Fitting a nanobody to a Listeria ImmA/IrrE metallo-endopeptidase

A surface that mixes charged and oily groups poses a chemical problem: a binder must cover the oily parts without stripping water from charges it cannot pair. This site on an ImmA/IrrE family metallo-endopeptidase from Listeria monocytogenes is such a surface, with glutamates beside leucines and aromatic rings.

The target sequence is: MEMSEYIQQQIKKLVNIHETRNPFIIAKEKRILVLKEDLGEVYGYYNRVNRIKMIHLNNRFPEERQLFTCAHELCHALIHHDENTPQLSKQTIVSEWKVEKEANYFATQLLIDESHLEHYIDTIDKIISFYGLPEEMKKYL

The starting binder, a nanobody, is: QVQLQESGGGLVQPGGSLRLSCAASGTIFGRPLMGWYRQAPGKERELVASIIFGVITYYAESVEGRFTISRDNVKNTLYLQMNSLKPEDTAMYYCRDNLNLSWGQGTQVTVSS

Backbone model:
Amino acid sequence: MEMSEYIQQQIKKLVNIHETRNPFIIAKEKRILVLKEDLGEVYGYYNRVNRIKMIHLNNRFPEERQLFTCAHELCHALIHHDENTPQLSKQTIVSEWKVEKEANYFATQLLIDESHLEHYIDTIDKIISFYGLPEEMKKYL
Amino acid sequence: QVQLQESGGGLVQPGGSLRLSCAASGTIFGRPLMGWYRQAPGKERELVASIIFGVITYYAESVEGRFTISRDNVKNTLYLQMNSLKPEDTAMYYCRDNLNLSWGQGTQVTVSS
Repeated sequence: MEMSEYIQQQIKKLVNIHETRNPFIIAKEKRILVLKEDLGEVYGYYNRVNRIKMIHLNNRFPEERQLFTCAHELCHALIHHDENTPQLSKQTIVSEWKVEKEANYFATQLLIDESHLEHYIDTIDKIISFYGLPEEMKKYL
Repeated sequence: QVQLQESGGGLVQPGGSLRLSCAASGTIFGRPLMGWYRQAPGKERELVASIIFGVITYYAESVEGRFTISRDNVKNTLYLQMNSLKPEDTAMYYCRDNLNLSWGQGTQVTVSS
């Protein structure tokens, strides 16, 4: 099974189970702590301390960046939980590392729900803007 | 799970105003897209207005300039201010939280002399 198919199946399962695409709600139901703090230039990261999974979000960034980052780190919490994952930042968002590409794909697939169609939005640039996605996510569309 | 409860509908004369409210359970932070839809009898449900990240608004052409969508993150409430109401605005109005796949139960707006 291709990794992209695997990630799509995991998203379908999550949406079915939790009845939402909201990564904050999915994290809560999975007992993953979401902490908002000042992280300087870092968007966020995932870590695990004493079996407690934590997503750390930088409260200095706009709501849309925190949403994307939460979805990205949620993939680490659910799929990459035993791996060392990097902090997400402007520099690492374009990483070619497998786990980062998977987390970017996961976040994009979770957050894009086709509602842009009702708004007559049909170009890649406008879709990125509509969902508040980082520009670097165009390649996952 | 997010629960949505609309209020503020009623009977109003043409040219009148109403303010609809949608109270959301839990926080609406991180909620990129919320909106108001309406459905008249015998018609398909249509998008009326949306607000994206509390900043970008969209309005159906038929309500542009007359309706205003807003949200209050402290009260976790979405609003629709409806001015200059017309008989064709008569419909059941629904609140939508797209990311949470949630609909409210609806509130009736009737514009009649």

Numbering is sequential along each chain and follows no antibody scheme. All structures and effects here come from computation, and none from experiment. Each design modifies the parent, meaning the best design so far.

At the start, the binder's CDR1 loop meets target Phe24, Glu63 and Leu67, while CDR2 reaches target Glu64, His119 and Phe130. CDR3 follows the target loop from Thr20 to Asn22, and the framework covers target Glu118.

L99D, in CDR3, is predicted to leave the nanobody a much weaker binder. In the parent, Leu99 hydrogen-bonds through its backbone to target Thr20 and Arg21, and rests against Arg21, Asn22 and Leu67. The aspartate variant cannot be placed reliably, perhaps because burying a charge beside target Leu67 is costly. The parent stays.

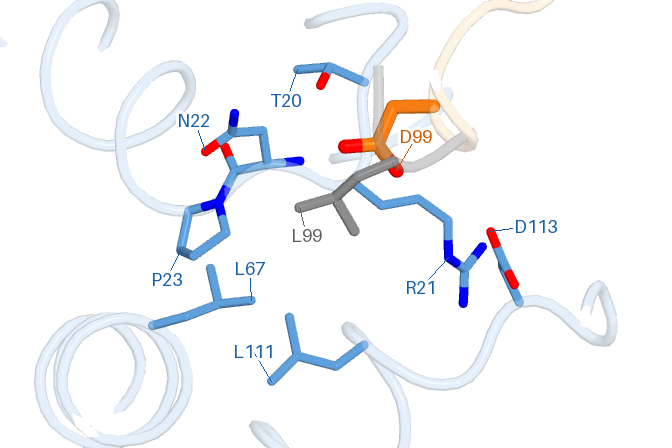
L99D laid onto the parent's pose near target Arg21, Asn22 and Leu67, with the old side chain gray, the new one orange and target residues blue. Only one of the repeated predictions is pictured each time, with dashes for its possible hydrogen bonds; some don't hold up in repeat predictions, and the text doesn't count them.

The bottom line on R31K, in CDR1, is that predicted binding is about the same. Binder Arg31 makes a backbone hydrogen bond to target Glu63, whereas lysine simply lies against that residue. Elsewhere, binder Gln1 gains a hydrogen bond to the backbone of target His18, while binder Phe53 loses some packing and Arg71 loses its salt bridge to target Glu63. These changes may offset each other, and the replacement is not kept.

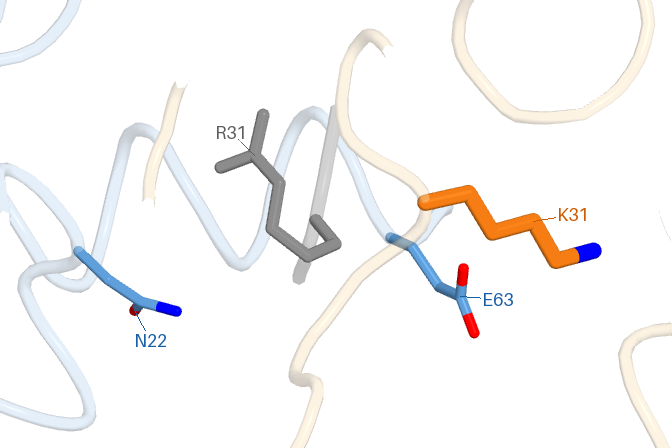
R31K beside target Asn22 and Glu63.

Within the binder's CDR3, N100Y greatly decreases the computed affinity. Asn100 hydrogen-bonds to target Thr20 and Asn22, and with tyrosine no dependable complex emerges. A bulky ring probably cannot reproduce the short amide's fit against this loop, so asparagine stays.

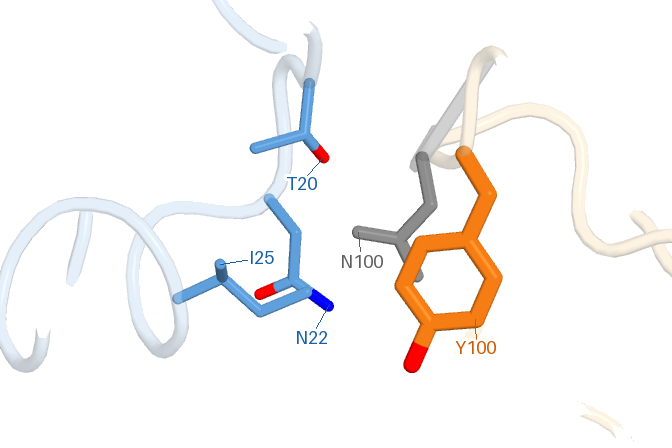
N100Y with target Thr20, Asn22 and Ile25.

According to the structural model, F29L+F53R increases binding. In CDR1, Leu29 keeps the phenylalanine's contacts with target Phe24 and Glu63 but no longer reaches Lys36. In CDR2, Phe53 lies across target Glu63, Glu64, Leu67, Tyr131 and Gly132. Arg53 still touches Gly132, and forms a salt bridge with target Glu64 and a hydrogen bond to the backbone of Ser129. Binder Tyr58 also picks up target Tyr120, while binder Arg71 loses its salt bridge. A positive charge plausibly suits this acidic edge, although neither replacement can be credited alone. The pair becomes the parent.

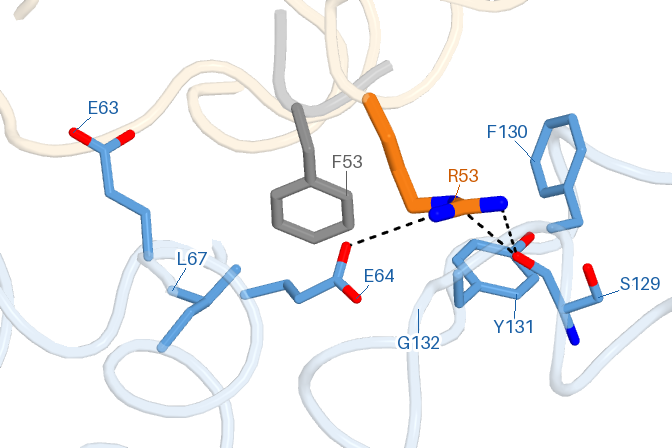
F53R among target Glu64, Ser129 and Gly132.

The L99F variant is expected to bind far more weakly than this parent. Leucine's contacts with the target loop and Leu67 give way to no trustworthy arrangement. Phenylalanine is also hydrophobic, which suggests that size or shape matters here. Leucine is retained.

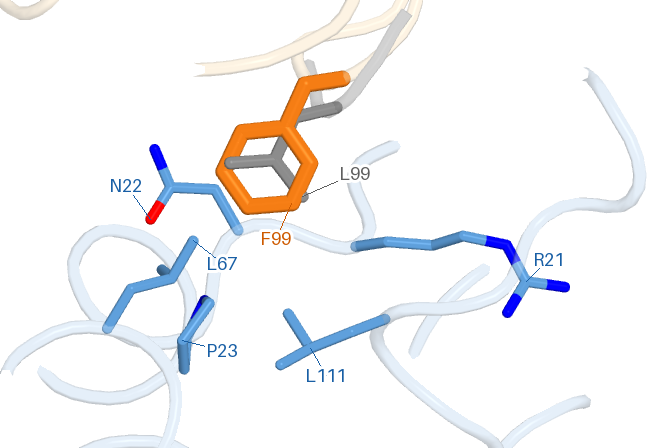
L99F near target Pro23, Leu67 and Leu111.

R31S leaves the nanobody a stronger binder in the prediction. In this parent, Arg31 has no lasting contact with the target, and serine makes none either. The only contact change is that binder Leu29 leaves target Phe24, so the contacts do not explain the gain. Ser31 is carried forward.

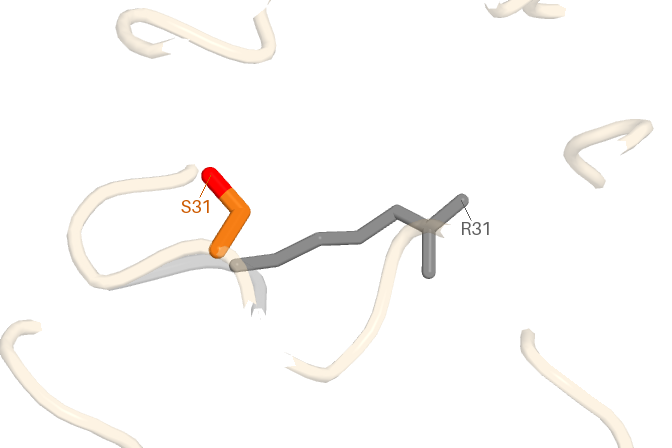
R31S, with no target residue close enough to be drawn.

For L99F on the Ser31 parent, the bottom line is much poorer predicted binding. This time the ring can be placed, and it adds target Pro23 and Leu111 to leucine's packing partners. However, the backbone loses the hydrogen bonds that this parent makes to target Thr20 and Asn22, and binder Leu101 leaves target Arg21. The larger side chain may push CDR3 out of alignment, at a cost that extra packing cannot repay. The design is dropped.

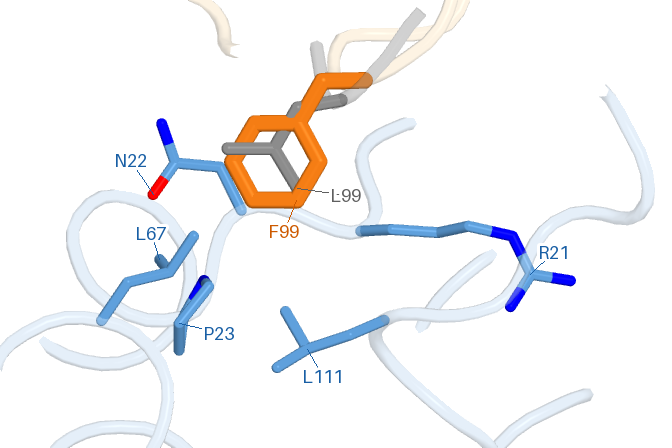
L99F with target Arg21, Asn22, Pro23 and Leu111.

The L99K change sharply decreases the binder's modelled affinity. Where leucine sits against target Asn22 and Leu67, lysine yields no credible pose. Both charges now fare badly here, consistent with a recess that prefers a nonpolar occupant. The parent is unchanged.

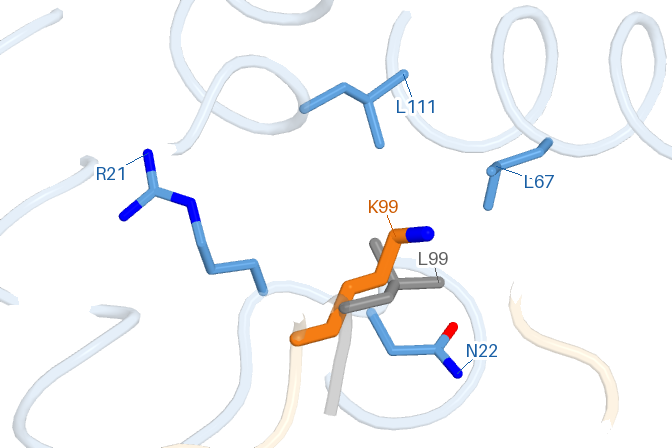
L99K laid onto the parent's pose near target Asn22, Leu67 and Leu111.

In the structural model, L33A in CDR1 greatly decreases binding. Binder Leu33 spans target His119 and Phe130, whereas alanine reaches only Phe130. Binder Leu47, Ser50 and Tyr58 also lose packing against target Glu118, His119 and Tyr120, respectively. New contacts appear elsewhere, including a hydrogen bond from binder Asn98 to target Ser115, but apparently cannot replace leucine's bulk across the two rings. Leu33 stays.

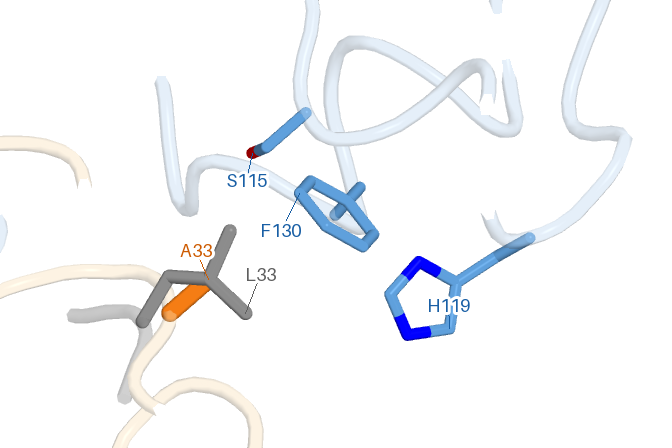
L33A with target Ser115, His119 and Phe130.

The CDR3 variant L99I+L101I is predicted to show much weaker binding than the parent. Ile99 keeps the backbone bonds to target Arg21 and Asn22 but loses the one to Thr20, and trades packing against Arg21 and Leu67 for Leu111. Binder Ile101 holds target Thr20 and Arg21 but gives up Glu19. Branching close to the backbone may fit this stretch poorly, though the two effects cannot be separated. Neither replacement is kept.

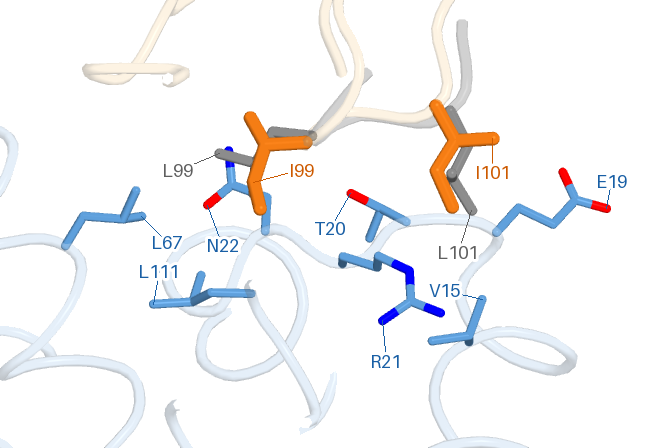
L99I+L101I with target Glu19, Thr20, Arg21, Asn22 and Leu67.

N98P, also in CDR3, is computed to leave a far weaker binder. Asn98 only grazes target Asp113 and Ser115, and proline settles against Ser115. Farther away, binder Leu47 loses target Glu118 and His119, and binder Arg53 loses its salt bridge to target Glu64. Proline restricts the backbone, so it may change how the whole nanobody sits. The design is set aside.

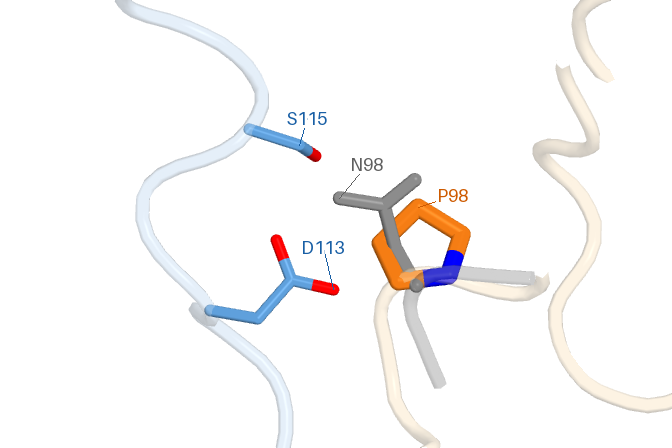
N98P beside target Asp113 and Ser115.

The bottom line on N98Y is much poorer modelled binding. Unlike the lightly engaged asparagine, tyrosine lies against target Asp113 and Tyr131 and hydrogen-bonds to the backbone of Leu111. Binder Gly30 and Leu101 gain backbone bonds too, but binder Leu99 and Asn100 both lose their hydrogen bonds to target Asn22. As with proline, local gains seem to disturb more valuable contacts, and Asn98 remains.

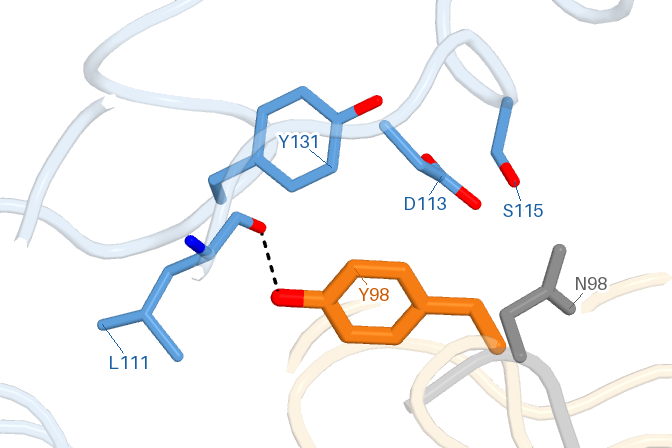
N98Y among target Leu111, Asp113 and Tyr131.

Within the binder's CDR1, G30Y increases the predicted affinity. Glycine, having no side chain, merely brushes target Glu63. Tyrosine fits against target Phe24, Lys36, Glu63 and Gln66 and hydrogen-bonds to Lys36 and Gln66, with nothing lost elsewhere. A ring tipped with a hydroxyl likely suits this partly oily, partly polar patch. This design becomes the parent.

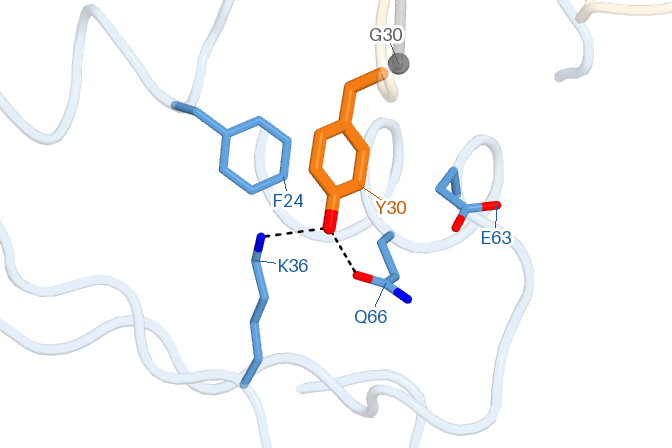
G30Y with target Phe24, Lys36, Glu63 and Gln66.

According to the model, R53N in CDR2 greatly decreases binding. Arginine's salt bridge to target Glu64 and hydrogen bond to Ser129 disappear, as the short, neutral asparagine scarcely reaches either. Binder Leu29 and Tyr30 lose contacts as well. This suggests that length and charge matter at this position, and Arg53 is kept.

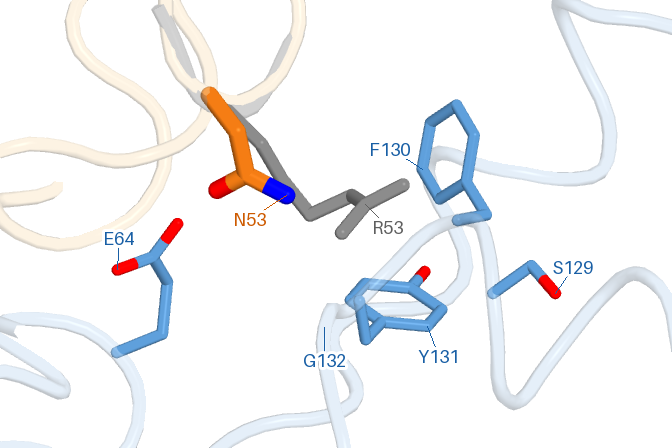
R53N near target Glu64, Ser129 and Phe130.

The I52M+L99N variant is expected to bind far more weakly than the parent. In the parent, Ile52 of CDR2 leans on target Phe130 and binder Leu99 holds the target loop, but the variant has no reliable placement. A polar residue at position 99 is a plausible cause, although methionine's share is unknown. Both replacements are discarded.

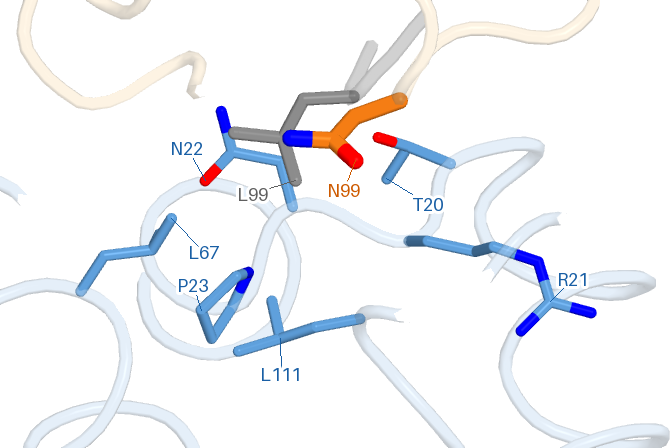
L99N with target Arg21, Asn22, Leu67 and Leu111.

The best design overall is F29L+G30Y+R31S+F53R, which is predicted to bind far better than the starting nanobody.

Its sequence is: QVQLQESGGGLVQPGGSLRLSCAASGTILYSPLMGWYRQAPGKERELVASIIRGVITYYAESVEGRFTISRDNVKNTLYLQMNSLKPEDTAMYYCRDNLNLSWGQGTQVTVSS

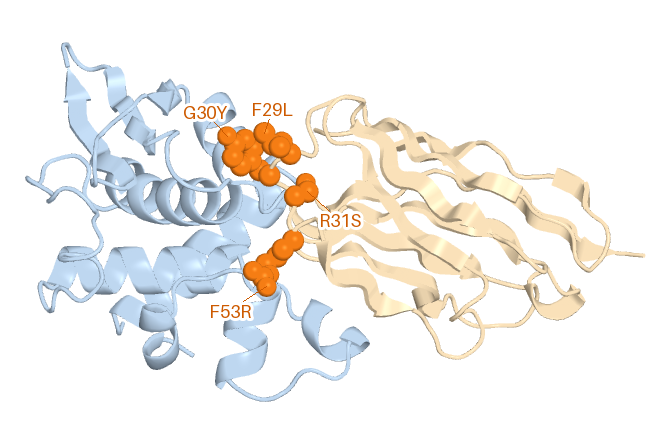
The whole final complex, with the target pale blue, the binder pale orange and the side chains that differ from the start as orange spheres.

For this target, the predictions favor a CDR3 whose backbone pairs with the target loop from Thr20 to Asn22. That means leucine at binder position 99, facing target Leu67, and a small hydrogen-bonding side chain at 100, with Asn98 and Leu101 left in place. They also favor hydrophobic bulk at binder position 33 across target His119 and Phe130, a long positive side chain at 53 toward target Glu64, and tyrosine at 30 toward target Lys36 and Gln66. Serine is preferred at binder position 31, for reasons the contacts do not reveal. The changes to avoid in the binder are a charge or ring at 99, tyrosine at 98 or 100, proline at 98, and shorter side chains at 33 or 53.